# Mutating a minibinder against an archaeal ArsR-type protein

The target is an HTH arsR-type domain-containing protein from a Thermoprotei archaeon.

Target sequence: MKIKIKRRIPIEEIWRIISDYEYKYGSLEKLKALASLDNTLKVKLEDWLHALRALREYEEEGEEIFAKEEEIDPAIVKRLLSKNMVQLLIEVEKGVDSISDLARKLGRSTPNVYKDLQFLHQHGLISFLKRGRYIIPYLLIEEIYIEF

Starting minibinder: RRRRRFLRVVIKYTTIERDDGGEIIRTITIRAAFDVQRNRALLEIEHTTRDDDDDEPVETTEEPIPINSILAAMDLLRYIIELFEELEEEEEEQ

Predicted complex (target, then binder):
Amino acid sequence: MKIKIKRRIPIEEIWRIISDYEYKYGSLEKLKALASLDNTLKVKLEDWLHALRALREYEEEGEEIFAKEEEIDPAIVKRLLSKNMVQLLIEVEKGVDSISDLARKLGRSTPNVYKDLQFLHQHGLISFLKRGRYIIPYLLIEEIYIEF
Amino acid sequence: RRRRRFLRVVIKYTTIERDDGGEIIRTITIRAAFDVQRNRALLEIEHTTRDDDDDEPVETTEEPIPINSILAAMDLLRYIIELFEELEEEEEEQ
Repeated sequence: MKIKIKRRIPIEEIWRIISDYEYKYGSLEKLKALASLDNTLKVKLEDWLHALRALREYEEEGEEIFAKEEEIDPAIVKRLLSKNMVQLLIEVEKGVDSISDLARKLGRSTPNVYKDLQFLHQHGLISFLKRGRYIIPYLLIEEIYIEF
Repeated sequence: RRRRRFLRVVIKYTTIERDDGGEIIRTITIRAAFDVQRNRALLEIEHTTRDDDDDEPVETTEEPIPINSILAAMDLLRYIIELFEELEEEEEEQ
């Protein structure tokens, strides 16, 4: 059984990925040389090249269009597919004005909704934007792919 | 105003038939997709044989389904994931 997610990567995360690779390996040429000697580094090289391509596309189009497919722990997916979480994802996609507004629409307590949002944010499945004094969640996740 | 996003849950199951020499004779791929935001389900079956290359996907339809049916399907999918995790643990112990 193989489980993958596809999610949009916010521009801040793209910059962080590139900065981390530059810090760890120094340059693309240096990582290319290391990857020729160690096949496990070829995946990291592809990640870095993909992030650089994504940054260029973001600058040209001005929106979060970069998406990444990655393997995910089945435990995270099982929690994501729970009734409460699926209903939360649906309401976030429809649009909400705040975390309190989301909780009211779900008929749930704000602390419990916030806990679920933090779980999603920790795993890169949502992000937040600020509109005035309110914080509005929005989806980054696009697809859950399960191969049995 | 945020950009509208899709959430899809895609299930893929592939079965492969082999001859006595281990060479693939037939591949059947079944894809089921649940579009959670649009309350739709899609079923697609792809059939490929070695002697013939008409392996065109058979797309039956995209159907609207009620939200409670999506929630029930996701709950069943959680159970199936748990079952396959247990099977994989048994295989690793052997």

All structures and mutational effects described here come from computation, not from experiment.

## The binder's first strand and the loop before it

The first mutant is Phe6Tyr, in a binder loop where the phenylalanine only grazes the target's Glu93 and Glu142. Predicted affinity is essentially unchanged. Tyrosine brushes the same residues, so its hydroxyl seems to find nothing useful to do. The starting design remains the baseline.

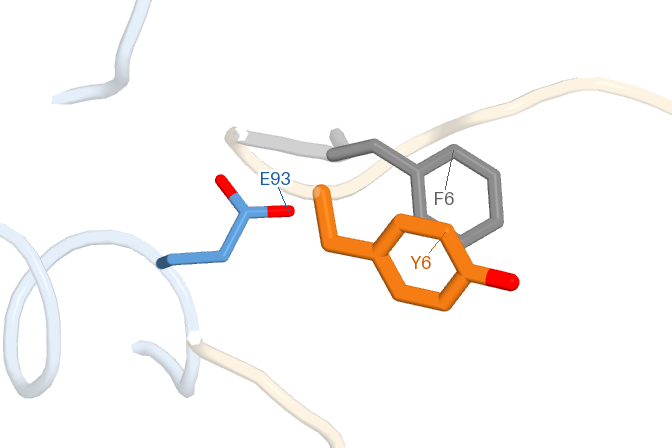
Phe6Tyr near the target's Glu93, with the old side chain in gray, the new one in orange and target residues in blue. Here and below, any dashes link polar atoms that lie close in one sampled model; only those that persist from model to model count as bonds in the text.

The next mutant combines Ile11Val, Lys12Tyr and Ile80Ala. The binder's Ile11 and Ile80 both rest against the target's Phe148, while Lys12 lies on Tyr145 and Glu147 and forms backbone hydrogen bonds with Ile146 and Phe148. This is a far poorer predicted binder, with no reliable placement on the target. Trimming the hydrophobic side chains around Phe148 may leave its ring poorly covered, though no single mutation can be blamed.

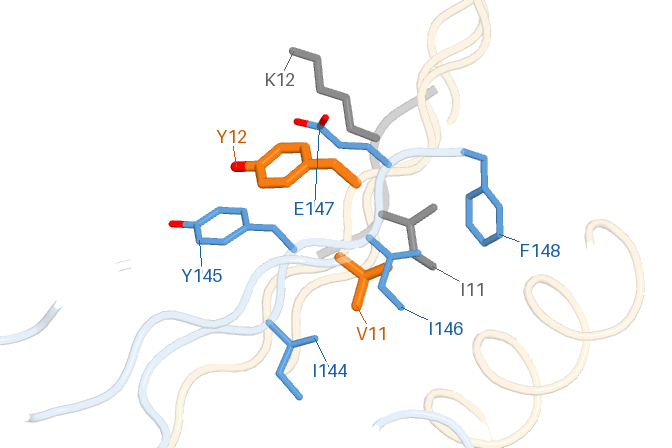
Lys12Tyr and Ile11Val beside target residues Ile144 to Phe148.

Arg8Leu alters a binder strand residue that pairs its backbone with the target's Glu142 and Ile144 and forms a salt bridge with Glu143. Predicted affinity is much lower, and the complex cannot be modelled with confidence. Leucine could still make the backbone bonds, so the likely loss is the long, positive side chain beside an acidic neighbour.

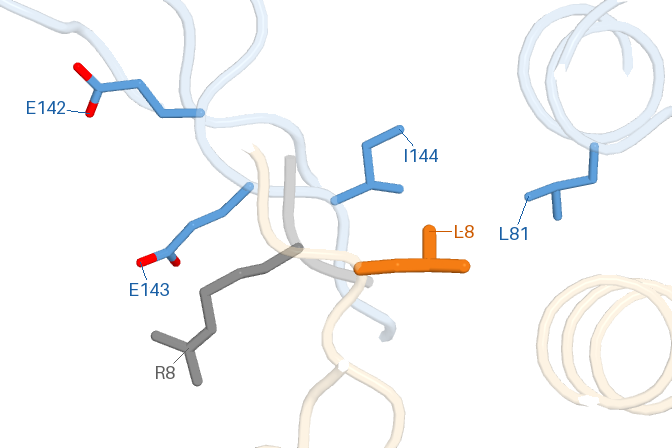
Arg8Leu with the target's Glu142, Glu143 and Ile144.

## The helix face

Ile80Leu changes a residue of the binder's helix that leans on the target's Phe148. The prediction hardly moves, and the baseline stays. Leucine touches the same ring, suggesting that a hydrophobic side chain of this size serves with either branching pattern.

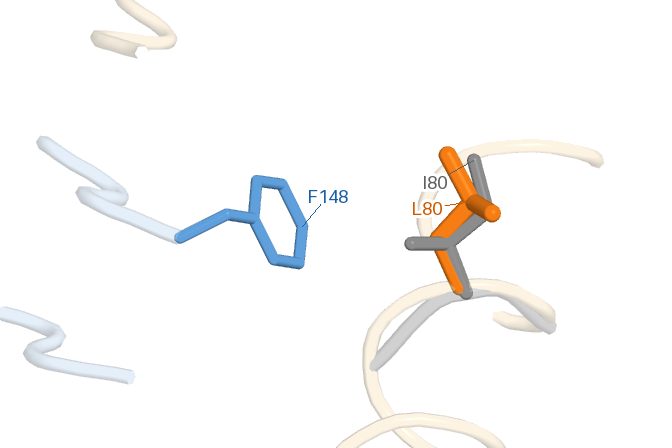
Ile80Leu next to the target's Phe148.

Next door, Ile81Tyr replaces a binder residue that contacts the target's Met1, Ile3 and Lys78. The modelled interaction gets much stronger, and this mutant becomes the baseline. Tyrosine keeps Met1 and Lys78, gives up Ile3, and reaches Ile146 and Phe148, probably bridging the target's helix and its terminal strand. The binder's strand also gains contacts: Ile11 meets Ile146, and Thr14 pairs its backbone with Phe148. Meanwhile, the binder's Val36 and Gln37 lose touch with the target's Ile90 and Glu93.

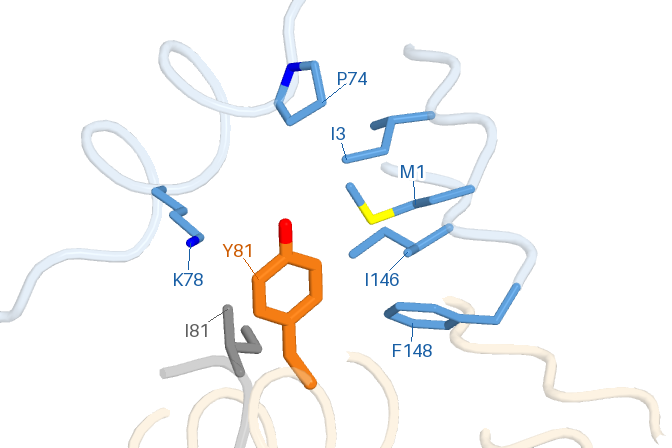
Ile81Tyr among the target's Met1, Ile3, Lys78, Ile146 and Phe148, with the old binder laid onto the new pose.

Leu71His acts at the other end of the binder's helix, where leucine nestles against the target's Val86, Gln87 and Ile90. It comes out far behind in the prediction, and no dependable binding mode emerges. A flat, polar imidazole is probably a poor match for this largely aliphatic patch.

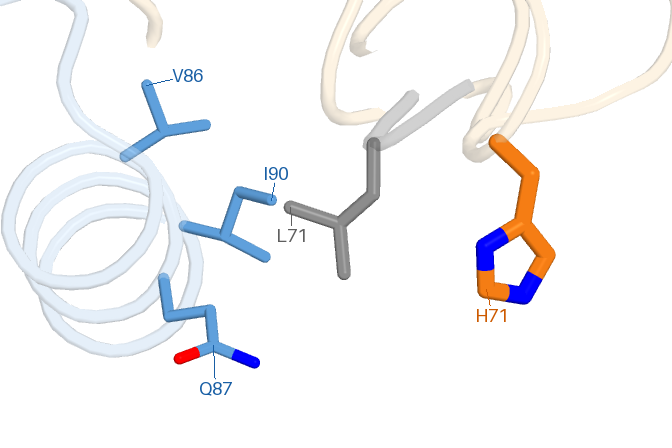
Leu71His against the target's Val86, Gln87 and Ile90, with the mutant laid onto the baseline's pose.

## Across strand and helix

Val10Ile adds a methyl group in the middle of the binder's strand, where valine bonds through its backbone to the target's Ile144 and Ile146 and touches Tyr145. The mutation is expected to reduce affinity sharply, leaving the binder's position uncertain. Both residues suit strands, and the contacts do not explain so large an effect, although crowding near Tyr145 is possible.

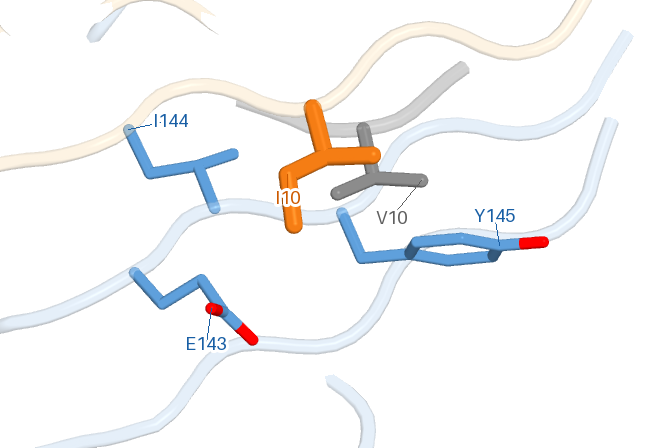
Val10Ile opposite the target's Glu143, Ile144 and Tyr145.

Arg4Met, Lys12Phe and Arg78Tyr come together. The binder's Arg4 forms a salt bridge with the target's Glu93 and a hydrogen bond to the backbone of Leu139, but sits near the target's like-charged Arg8. Lys12 pairs with the target's strand and touches Glu147, and Arg78 bonds to the backbone of the target's Leu81. Predicted affinity is about level, so none is kept. Met4 makes no lasting contact, Phe12 retains the lysine's contacts, and Tyr78 lies against the target's Lys78. Lost polar bonds may be offset by new packing and less repulsion.

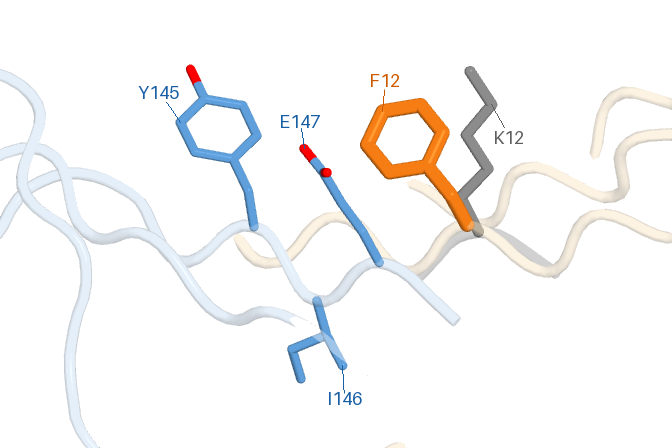
Lys12Phe beside the target's Tyr145, Ile146 and Glu147.

Another mutant carries Arg8Ser, Leu71Trp and Tyr81Glu. In the baseline, these binder positions respectively lie along the target's Glu142 to Ile144, cover Val86, Gln87 and Ile90, and reach Met1, Lys78, Ile146 and Phe148. The modelled interaction becomes far weaker, and no trustworthy complex is found. Each mutation is suspect: serine removes the charge beside Glu143, tryptophan may be too bulky, and glutamate puts a charge among mostly hydrophobic neighbours.

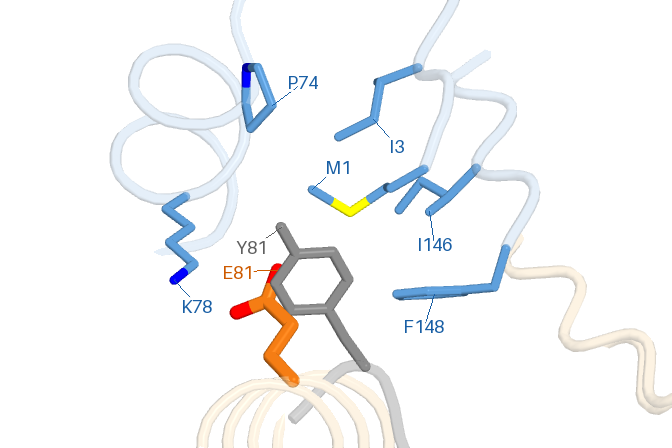
Tyr81Glu near the target's Met1, Lys78, Ile146 and Phe148, with the mutant laid onto the baseline's pose.

Arg4Val, Arg8Val and Ile11Ser replace the binder residues that engage, in turn, the target's Glu93 and Leu139, Glu142 to Ile144, and Ile146 and Phe148. Predicted affinity is far lower, and the model cannot settle on a placement. Arg4 has already been replaced without net cost in another combination, so suspicion falls more on losing Arg8 and on putting a small polar serine against a hydrophobic surface.

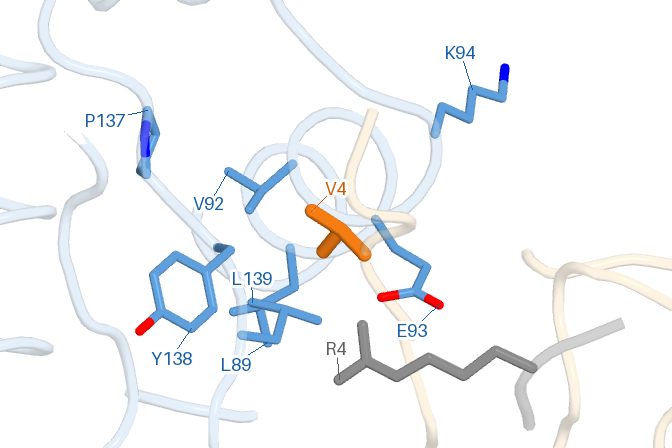
Arg4Val near the target's Glu93, Lys94 and Leu139, with the mutant laid onto the baseline's pose.

Ala32Leu, Met74Phe and Tyr81Ile form the next mutant. Ala32, in the binder's second strand, has no steady contact with the target. Met74 sits on the target's Leu81 and Val86, and Tyr81, which returns to its original isoleucine, spans Met1, Lys78, Ile146 and Phe148. This is a better predicted binder, and all three mutations enter the baseline.

Phe74 covers the same residues as methionine did, perhaps more snugly with its rigid ring. Leu32 stays off the interface and may improve the binder's own packing. Ile81 touches only Ile146, while the binder's Val9, Leu77 and Glu85 pick up the target's Ile144, Leu81 and Met1, respectively. The credit cannot be divided, but tyrosine at 81 is evidently dispensable in this setting.

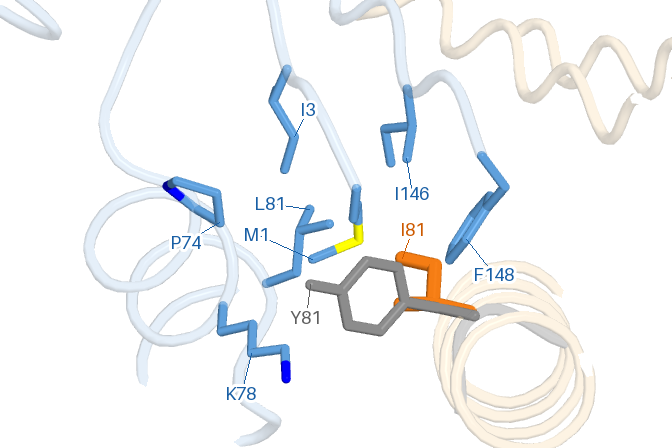
Tyr81Ile amid the target's Met1, Lys78, Leu81, Ile146 and Phe148.

## The N-terminal loop and its neighbours

Lys12Gln changes a binder residue now engaged only through backbone bonds to the target's Ile146 and Phe148. It comes out neither ahead nor behind in the prediction and is not adopted. Glutamine preserves those bonds and adds packing and a hydrogen bond with Tyr145. An exposed hydrogen bond often gains little because water competes for it, which may be the case here.

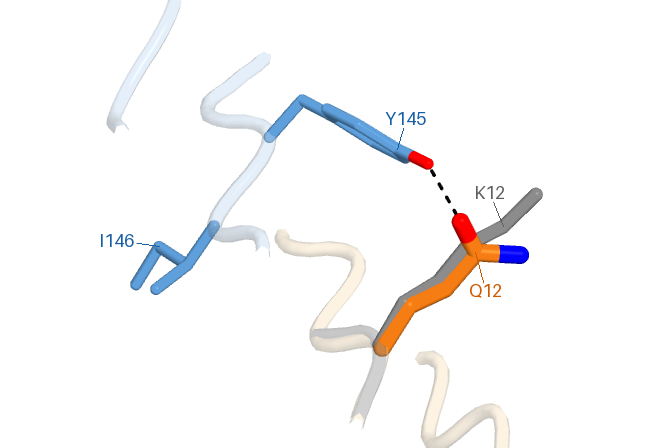
Lys12Gln with the target's Tyr145 and Ile146.

Arg5Ala shortens a binder loop residue that only skims the target's Arg8 and Glu93. It is expected to leave affinity much as it was, and the baseline stands. Alanine has no stable contact, suggesting that the arginine contributes little.

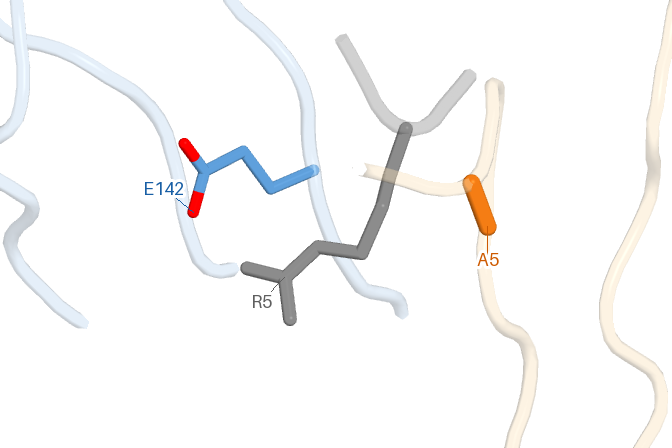
Arg5Ala in the vicinity of the target's Glu142.

Phe6Tyr returns in a baseline where the binder's Phe6 packs against the target's Leu89, Ile90, Glu93 and Leu139. Predicted affinity again holds steady, and phenylalanine stays. Tyrosine leaves that patch and only brushes Glu142, while the binder's Gln37 and Ile70 gain contacts with Glu93 and Ile90. These may compensate, or the ring's packing may simply matter little.

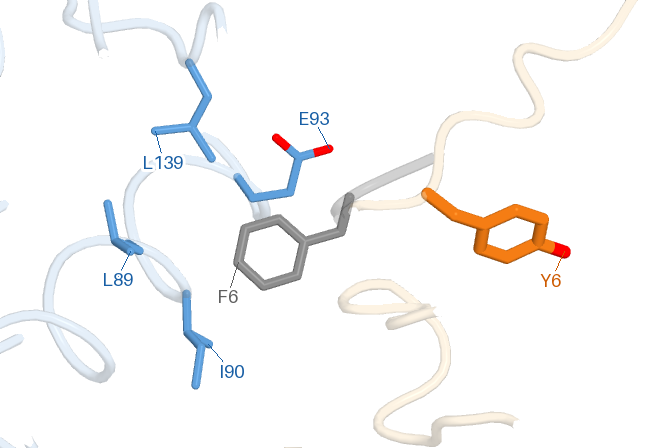
Phe6Tyr by the target's Leu89, Ile90, Glu93 and Leu139.

Phe6His, Lys12Met and Leu77Met are combined. The binder's Phe6 occupies the patch just described, Lys12 pairs with the target's Ile146 and Phe148, and Leu77 touches the target's Leu81. The mutant comes out far behind in the prediction, and the binder shifts on the target. His6 only grazes Glu93 and Glu142, Met12 keeps its backbone bonds and adds Glu147, and Met77 extends to Ile146 and Phe148. The binder's Leu7 and Ile11 lose their packing on Ile144 and Ile146, which may be the real cost. Tyrosine left the same patch without penalty, so the departure of His6 is not a sufficient explanation.

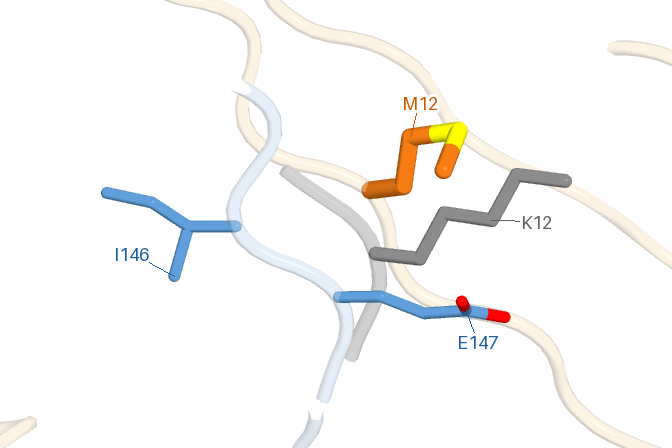
Lys12Met alongside the target's Ile146 and Glu147.

## The interface as a whole

The best design is the baseline reached with Ala32Leu, Met74Phe and Tyr81Ile. With position 81 back to isoleucine, it differs from the start only by Leu32 and Phe74, yet its predicted affinity is much higher and its interface is modelled confidently.

Final sequence: RRRRRFLRVVIKYTTIERDDGGEIIRTITIRLAFDVQRNRALLEIEHTTRDDDDDEPVETTEEPIPINSILAAFDLLRYIIELFEELEEEEEEQ

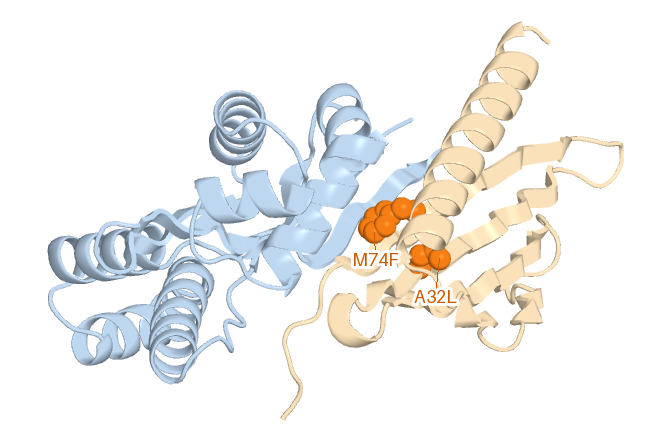
The final complex, with the target in pale blue, the binder in pale orange and side chains that differ from the start as orange spheres.

The predictions favor a binder strand that pairs with the target's Glu142 to Phe148 through the backbones of positions 8, 10 and 12. Along it, they favor arginine at 8 beside Glu143, valine at 10 against Tyr145, and isoleucine at 11 over Ile146 and Phe148. The side chain at binder position 12 appears freer, as do those at 4 and 5, and either phenylalanine or tyrosine serves at 6.

On the binder's helix, they favor a hydrophobic face: leucine at 71 on the target's Ile90, phenylalanine at 74 on Leu81 and Val86 (together with leucine at binder position 32), isoleucine or leucine at 80, and isoleucine or tyrosine at 81 near Ile146. They argue against replacing the binder's Arg8, enlarging Val10 or putting histidine at 71. Less certainly, since the evidence comes from combined mutations, they disfavor small or charged side chains around the target's Ile146 and Phe148.